# Substitutions in a minibinder against a cupin type-2 domain-containing protein

The target is a cupin type-2 domain-containing protein from the Bacteroidota/Chlorobiota group.

Target sequence: MKSFGASEEFLLDENQEWEKVGEGVQRKIMGYDDKIMLVKVKFDEGGIGYEHSHYHSQTTYVASGEFEFMIGGVTKTVKEGDSVYMPPHVPHGATCTKSGILIDVFSPIREDFMLK

Starting binder sequence: MPLTEEEVERIAREILERLAEEYGDKAKTAREKQRYAYAVARAYLEAKGIEGDDATRVYHAYFMRFYEEFLTPSERREVAANI

Modelled complex:
């Protein structure tokens, strides 16, 4: 099975580059191996994390800002300090209502983020 | 009992063969190809009663091959989710 290896153990924020992944949405990969991946996603107000599903388990922590977060057809407002859990295959998405940062953790690695 | 790595790889290849047989000419866009890839894999694993960590291991092996074998580099970039 193909592997992307592992990231460095220390990922200092200033040394990682943002990648634009949508209007008002940028992403930084902040650590991984085959079993786990941590990502920061920065949203401007109005930015959309488009609805999708995937086989990976995911948790998301709201590091700052405010979001309308949909999971399995249920929408709630989440803000700094809140977290959410997406089981495998459950549709989910988010709209940023106050600029902020989501920290996403996946298990296993999101291979689609690694492909060039 | 957990699947062995050999079993995981074999099952991943079986699902890819089914994908090619069932949907080879039906998907026109990269997003359609990805949707069919998920649907075929999910149906196959459910029919075999493979779930939990074993299912996750098979999905991973399967999608690594799917992206490499069924999509061009441009298509891979197109289907990458933003979150």
């Amino acid at each position: 099975m193909k592997s992307f290896g592992a990231s460095e153990e220390f990922l200092l924020d200033e040394n990682q580059e943002w990648e634009k992944v949508g209007e008002g949405v940028q992403r930084k990969i902040m650590g991984y191996d085959d079993k786990i991946m941590l990502v920061k996603v920065k949203f401007d107000e109005g930015g959309i994390g488009y609805e999708h599903s995937h086989y990976h388990s995911q948790t998301t922590y709201v590091a700052s800002g405010e979001f309308e977060f949909m999971i399995g057809g249920v929408t709630k407002t989440v803000k700094e300090g809140d977290s959410v859990y997406m089981p495998p295959h459950v549709p989910h998405g988010a709209t940023c209502t106050k600029s902020g940062i989501l920290i996403d953790v996946f298990s296993p690695i999101r291979e689609d983020f690694m492909l060039k | 009992m957990p699947l062995t790595e050999e079993e995981v790889e074999r099952i991943a290849r079986e699902i890819l063969e089914r994908l090619a047989e069932e949907y080879g000419d039906k998907a026109k866009t990269a997003r359609e190809k990805q949707r069919y890839a998920y649907a075929v894999a999910r149906a196959y694993l459910e029919a075999k009663g493979i779930e939990g960590d074993d299912a996750t291991r098979v999905y991973h092996a399967y999608f690594m091959r799917f992206y490499e074998e069924f999509l061009t580099p441009s298509e891979r970039r197109e289907v990458a989710a933003n979150i």

All structures here are predicted, and every binding outcome is computed from their interfaces rather than measured.

## Step 1. p.Asn82Leu

For p.Asn82Leu, predicted binding to the target moves in neither direction. In the binder's C-terminal loop, Asn82 rests against target Val21 and hydrogen bonds to the backbone of target Ile48 and Tyr50. Leucine has no polar side-chain atoms, and instead touches target His52 while its backbone bonds to target Arg110. Several contacts elsewhere also shift, and the gains and losses appear to cancel. The starting design is kept.

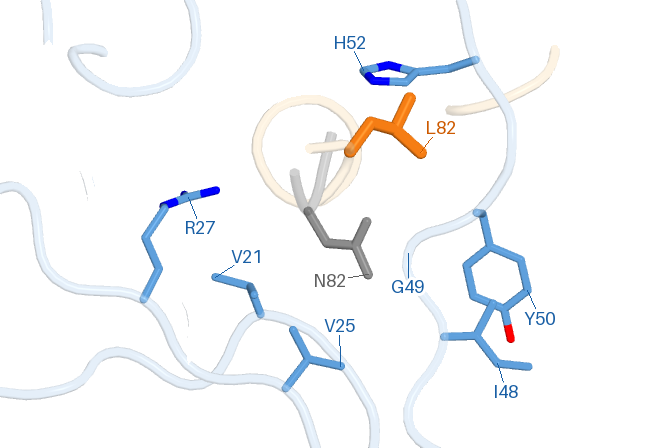
The p.Asn82Leu site, with the old side chain in gray, the new one in orange and target residues, including Val21, Ile48, Tyr50 and His52, in blue. Dashes in these pictures mark polar contacts in a single prediction; the discussion ignores those that don't recur across predictions.

## Step 2. p.Pro73Gln

Following p.Pro73Gln, the binder is predicted to bind about as strongly as before. Pro73, in binder helix 4, only grazes target Lys116, whereas the longer glutamine lies against it. Binder Arg76 also gains a hydrogen bond to that lysine's backbone, but binder His60 loses its hold on target Tyr55. The added contact with the end of the target chain brings no net benefit, and the substitution is set aside.

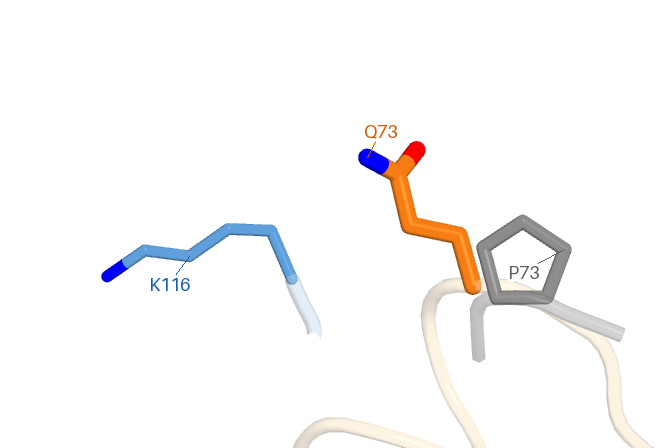
The p.Pro73Gln site with target Lys116.

## Step 3. p.His60Asp

The main point about p.His60Asp is that it greatly weakens the predicted interaction. His60, in binder helix 3, touches target Met1 and Tyr55 and hydrogen bonds to the latter. The variant cannot be placed reliably on the target, so its contacts are unknown. One possibility is that a short, negatively charged side chain covers this surface poorly and is repelled by nearby target Glu111. The starting design remains the best so far.

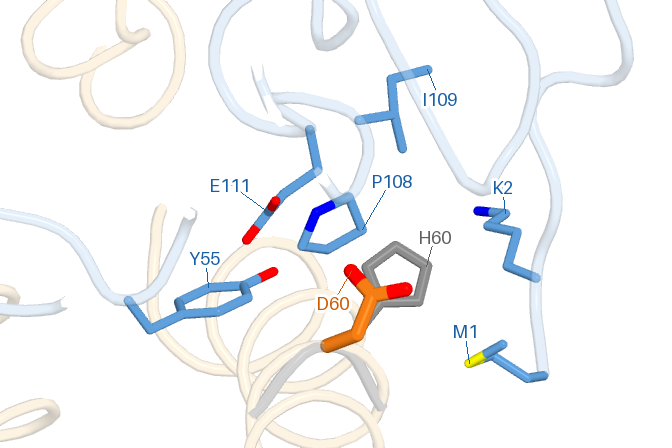
The p.His60Asp variant laid onto the earlier design's pose, with target Met1, Lys2, Tyr55 and Glu111 among the residues drawn.

## Step 4. p.Tyr59Phe

The p.Tyr59Phe substitution is roughly neutral with respect to predicted affinity. At this position in binder helix 3, either ring sits against target Tyr55 and His89. Nearby, binder Tyr38 trades its contacts with target Tyr55 for contacts with target Ser53 and His89. The ring at position 59 seems to matter more than the hydroxyl in this background, and Tyr59 stays.

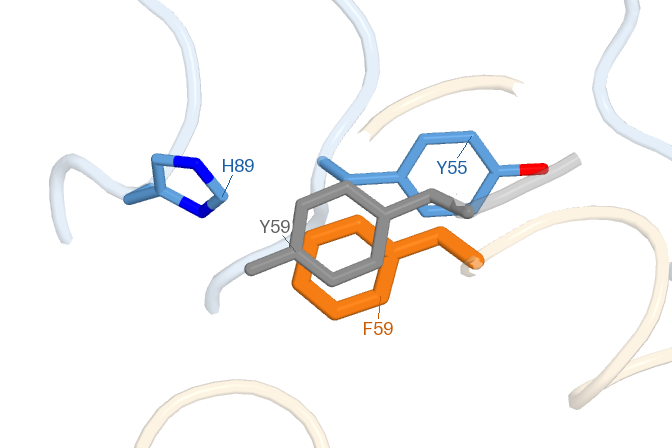
The p.Tyr59Phe site with target Tyr55 and His89.

## Step 5. p.Tyr38Glu

The p.Tyr38Glu mutation boosts predicted affinity for the target. Tyr38, in binder helix 2, lies against target His54 and Tyr55 and bonds to the Tyr55 backbone. Glutamate keeps the His54 contact and hydrogen bonds to target His89, which also gains a bond from binder Tyr59. A carboxylate is a good hydrogen-bond acceptor and plausibly suits this histidine-rich patch, even though binder Thr56 and His60 lose contact with target Tyr55. Glu38 is carried forward.

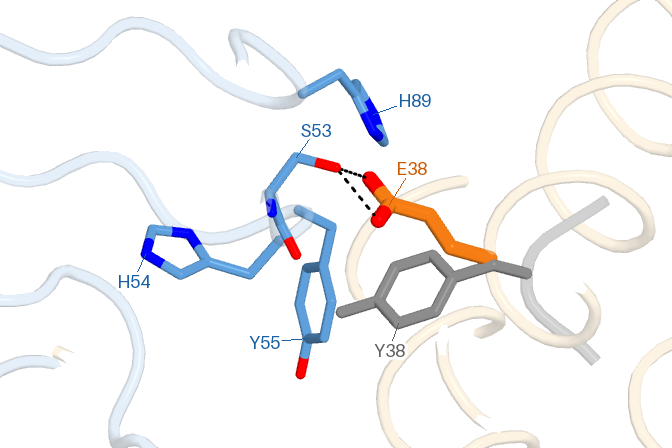
The p.Tyr38Glu site with target Ser53, His54, Tyr55 and His89.

## Step 6. p.Ile83Gln

For p.Ile83Gln, predicted binding moves upward from the best design so far. Ile83, the binder's last residue, touches target Val41, Phe43 and Gly49, and its backbone bonds to target His52 and His92. Glutamine keeps the Val41 contact and both bonds. It adds a side-chain hydrogen bond to target Arg27 and backbone bonds to target His54 and Arg110. A site lined with histidines and arginines probably accommodates an amide better than a purely nonpolar group. Gln83 is carried forward with Glu38.

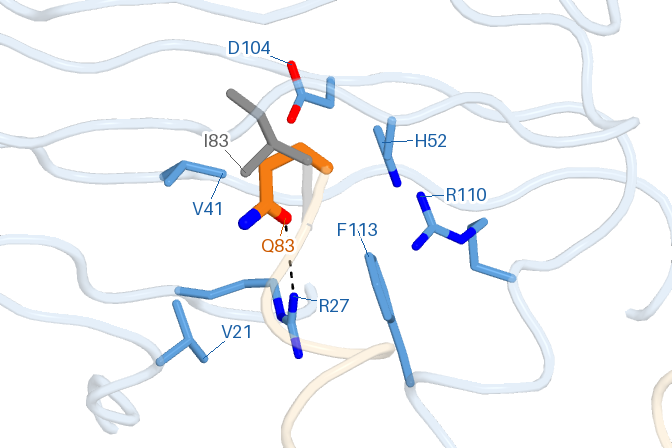
The p.Ile83Gln site with target residues including Arg27, Val41, His52 and Arg110.

## Step 7. p.Phe63Leu

Following p.Phe63Leu, the binder is expected to bind more weakly. Both side chains reach from binder helix 3 to target Tyr55, but leucine is smaller and has no flat aromatic face to offer. Binder Glu38 also loses the contact and hydrogen bond with target Ser53 that it has in the best design so far. The phenyl ring may therefore help to seat the neighboring polar contacts, and Phe63 is retained.

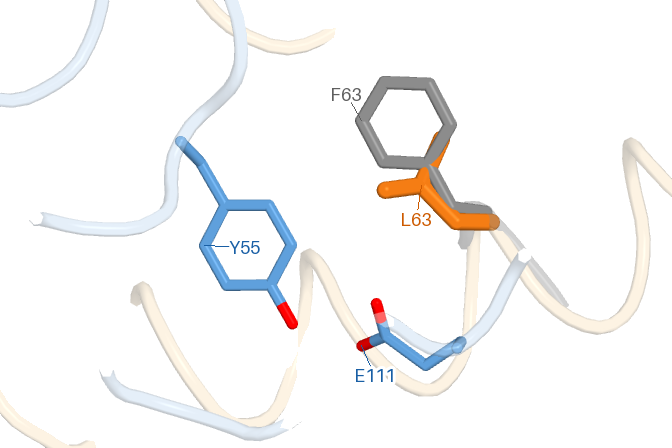
The p.Phe63Leu site with target Tyr55 and Glu111.

## Step 8. p.Glu38Phe

The thing to know about p.Glu38Phe is that it sharply weakens the modeled interaction. In the best design so far, binder Glu38 fits against target Ser53, His54 and His89, with hydrogen bonds to Ser53 and His89. Phenylalanine touches only His89 and can make neither bond. The bond from binder Tyr59 to target His89 disappears too. Nonpolar bulk seems unable to replace this polar network, so Glu38 stays.

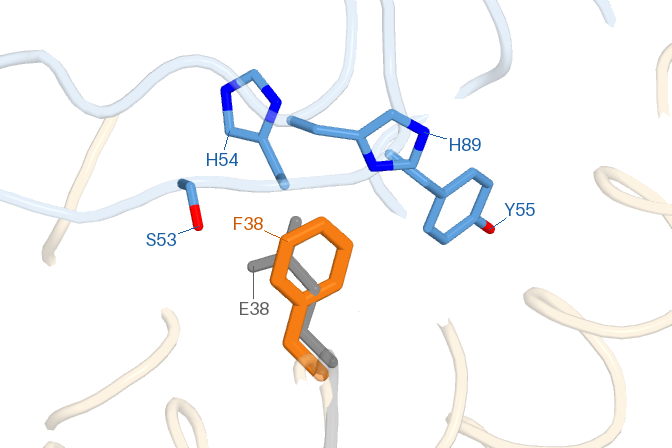
The p.Glu38Phe site with target Ser53, His54, Tyr55 and His89.

## Step 9. p.Glu38Ser

The p.Glu38Ser substitution reduces predicted affinity. Where binder Glu38 reaches target Ser53, His54 and His89, serine makes no consistent contact with the target. Its hydroxyl can form hydrogen bonds, but is probably held too close to the helix to span the gap. The substitution is not kept.

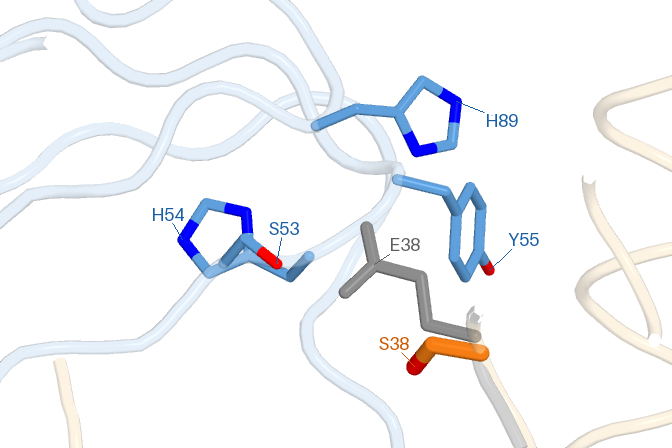
The p.Glu38Ser site with target Ser53, His54, Tyr55 and His89.

## Step 10. p.Glu38Ile

The p.Glu38Ile mutation severely compromises computed affinity. Isoleucine only brushes target Ser53 and His89, the two hydrogen-bond partners of the glutamate. Nonpolar and branched close to the backbone, it appears to lack both the chemistry and the reach for this site. A salt bridge gained between binder Glu68 and target Lys2 does not make up the loss, and Glu38 is retained.

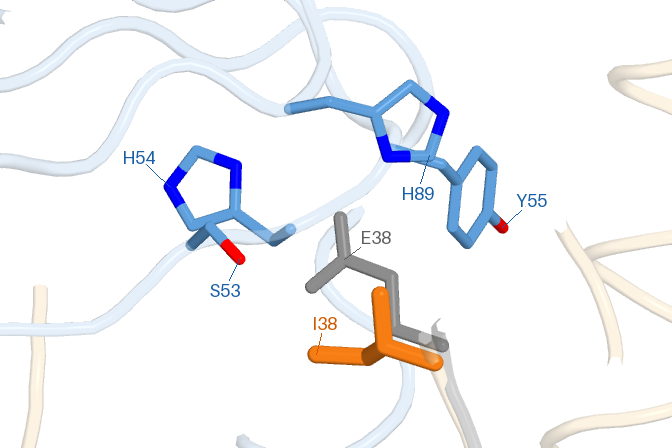
The p.Glu38Ile site with target Ser53, His54, Tyr55 and His89.

## Step 11. p.Tyr67Phe

For p.Tyr67Phe, the direction of predicted binding is downward. Both rings extend from binder helix 3 to rest on target Asp112 and Leu115, so the contacts do not explain the result. The hydroxyl may suit the polar surroundings of the aspartate, although no specific bond is seen. Tyr67 stays.

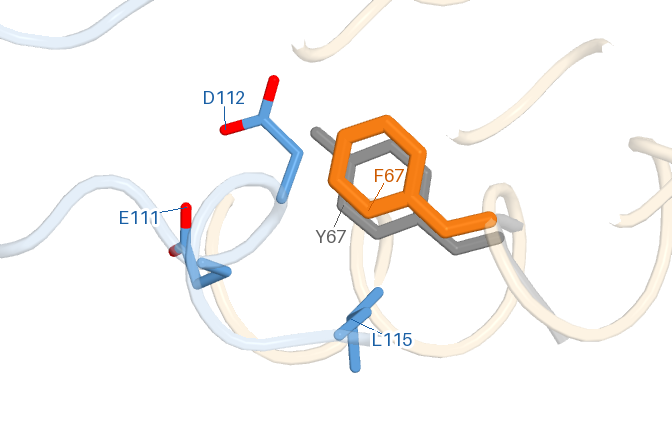
The p.Tyr67Phe site with target Glu111, Asp112 and Leu115.

## Step 12. p.His60Phe

Following p.His60Phe, the binder is predicted to bind more strongly. Before the change, binder His60 touches target Met1 and hydrogen bonds to target Glu111 and the backbone of target Lys2. Phenylalanine gives up those bonds but lies against target Met1, Lys2, Phe4 and Glu111.

Elsewhere, binder Met64 gains contact with target Leu115, binder Tyr67 reaches target Glu111, and binder Glu38 bonds to the backbone of target His54. Broad nonpolar contact seems worth more at position 60 than hydrogen bonding, which also fits the poor result with aspartate. Phe60 is carried forward with Glu38 and Gln83.

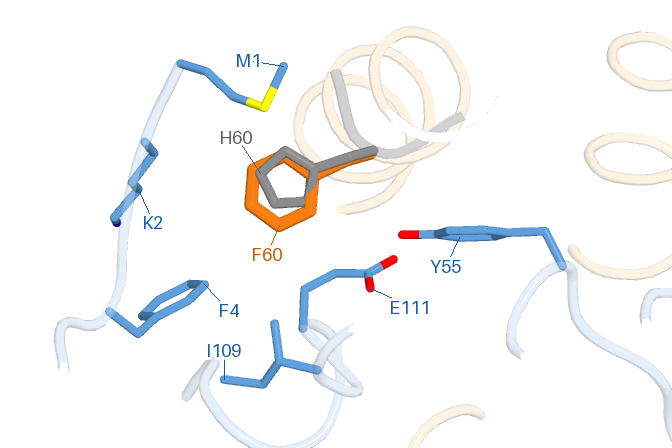
The p.His60Phe site with target residues including Met1, Lys2, Phe4 and Glu111.

## Step 13. p.Tyr59Glu

The main point about p.Tyr59Glu is that it greatly weakens the computed interaction. Binder Tyr59 sits against target Tyr55 and His89 and bonds to the histidine, whereas glutamate keeps only the Tyr55 contact. Binder Glu38 also loses its close fit with target Ser53 and His54, including the bond to the His54 backbone. Since phenylalanine is tolerated here in step 4, likely causes are the missing ring, repulsion between the two binder glutamates, or both. Tyr59 is retained.

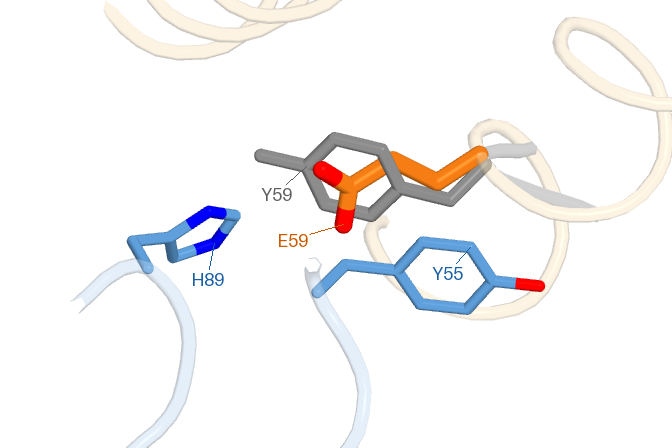
The p.Tyr59Glu site with target Tyr55 and His89.

## Step 14. p.Ala80Ser

The p.Ala80Ser substitution lowers predicted affinity. Ala80, in binder helix 4, touches target Asp112 and bonds through its backbone to target Arg27. Serine keeps both interactions and adds contact with target Phe113, while binder Asn82 and Gln83 gain contacts with target Tyr50 and Asp104, respectively. Only the bond from binder Glu38 to the backbone of target His54 is lost, so the contacts give no clear explanation for the decline. Ala80 stays.

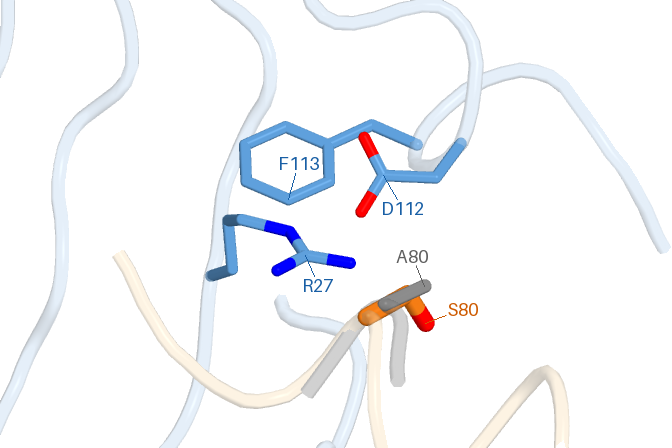
The p.Ala80Ser site with target Arg27, Asp112 and Phe113.

## Step 15. p.Phe63His

The p.Phe63His mutation compromises modeled affinity. Histidine still meets target Tyr55, but binder Glu38 loses its hold on target Ser53 and its bond to the backbone of target His54. Leucine at position 63 also disturbs the Ser53 interaction, which suggests that neither nonpolar character nor a ring is sufficient alone. Phe63 offers both and is retained.

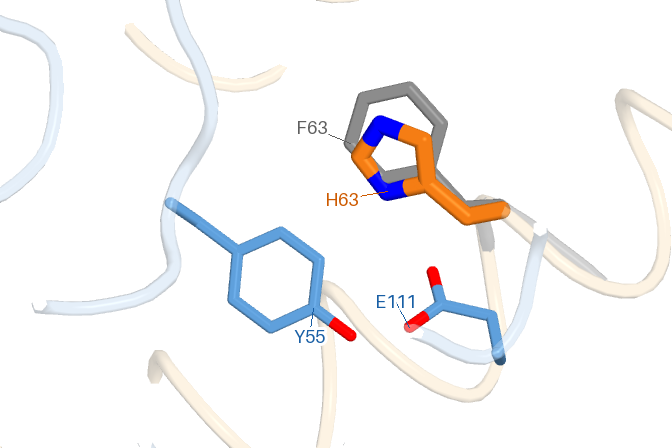
The p.Phe63His site with target Tyr55 and Glu111.

## Step 16. p.Glu38Gln

For p.Glu38Gln, predicted binding moves downward. Glutamine hydrogen bonds to the side chain and backbone of target Ser53, but lacks the glutamate's contacts with target His54 and His89. Binder Arg57 also loses contact with target Met1. Because glutamine and glutamate are nearly the same size, the comparison points to the charged carboxylate as the feature that engages the histidines. Glu38 is kept.

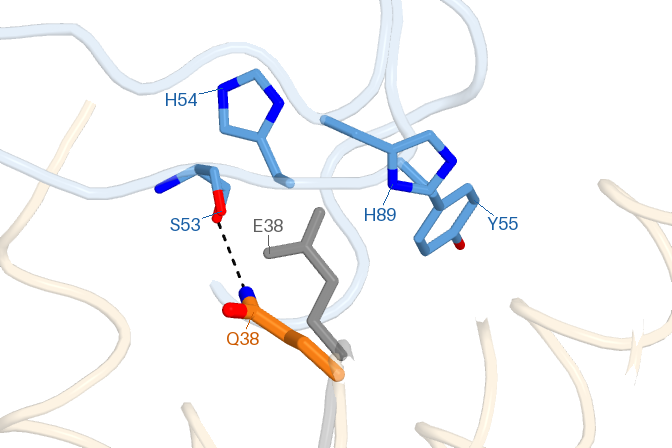
The p.Glu38Gln site with target Ser53, His54, Tyr55 and His89.

## The resulting design

The best design overall comes from step 12 and carries p.Tyr38Glu, p.His60Phe and p.Ile83Gln. Its predicted binding is far better than that of the starting design, and its interface is modeled with confidence.

Final binder sequence: MPLTEEEVERIAREILERLAEEYGDKAKTAREKQRYAEAVARAYLEAKGIEGDDATRVYFAYFMRFYEEFLTPSERREVAANQ

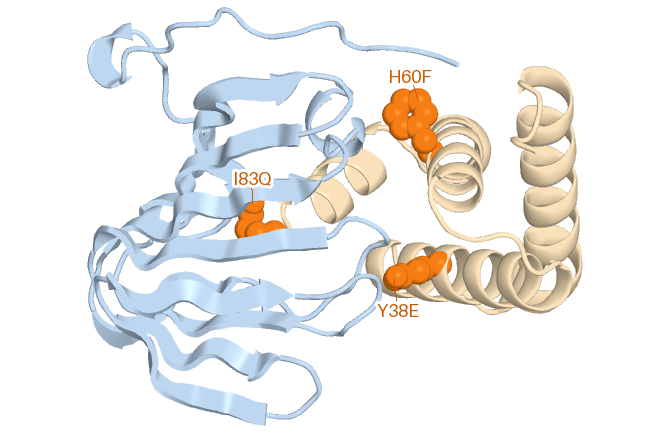
The whole final complex, with the target in pale blue, the binder in pale orange and the side chains changed by p.Tyr38Glu, p.His60Phe and p.Ile83Gln as orange spheres.

## What this target wants from a binder

The predictions favor glutamate at binder position 38, where it hydrogen bonds to target Ser53, His89 and the His54 backbone. Reach and charge both appear to count: tyrosine, serine and glutamine fare worse, and phenylalanine and isoleucine far worse.

Along binder helix 3, they favor a row of aromatic side chains. Position 59 suits a ring against target Tyr55 and His89, with the hydroxyl dispensable at least in the starting design. Phenylalanine is preferred at position 60, against the target's N-terminal residues and Glu111, and at position 63, against target Tyr55. At position 67, beside target Asp112 and Leu115, tyrosine does better than phenylalanine.

At the binder's C-terminus, they favor glutamine over isoleucine at position 83, whose backbone bonds to target His52, His54, Gln58 and Arg110 in the final model. Alanine is preferred to serine at position 80, while the substitutions tried at positions 73 and 82 make little difference.

The changes most to avoid, according to the predictions, are a nonpolar side chain at binder position 38 and an acidic one in place of the ring at position 59 or 60.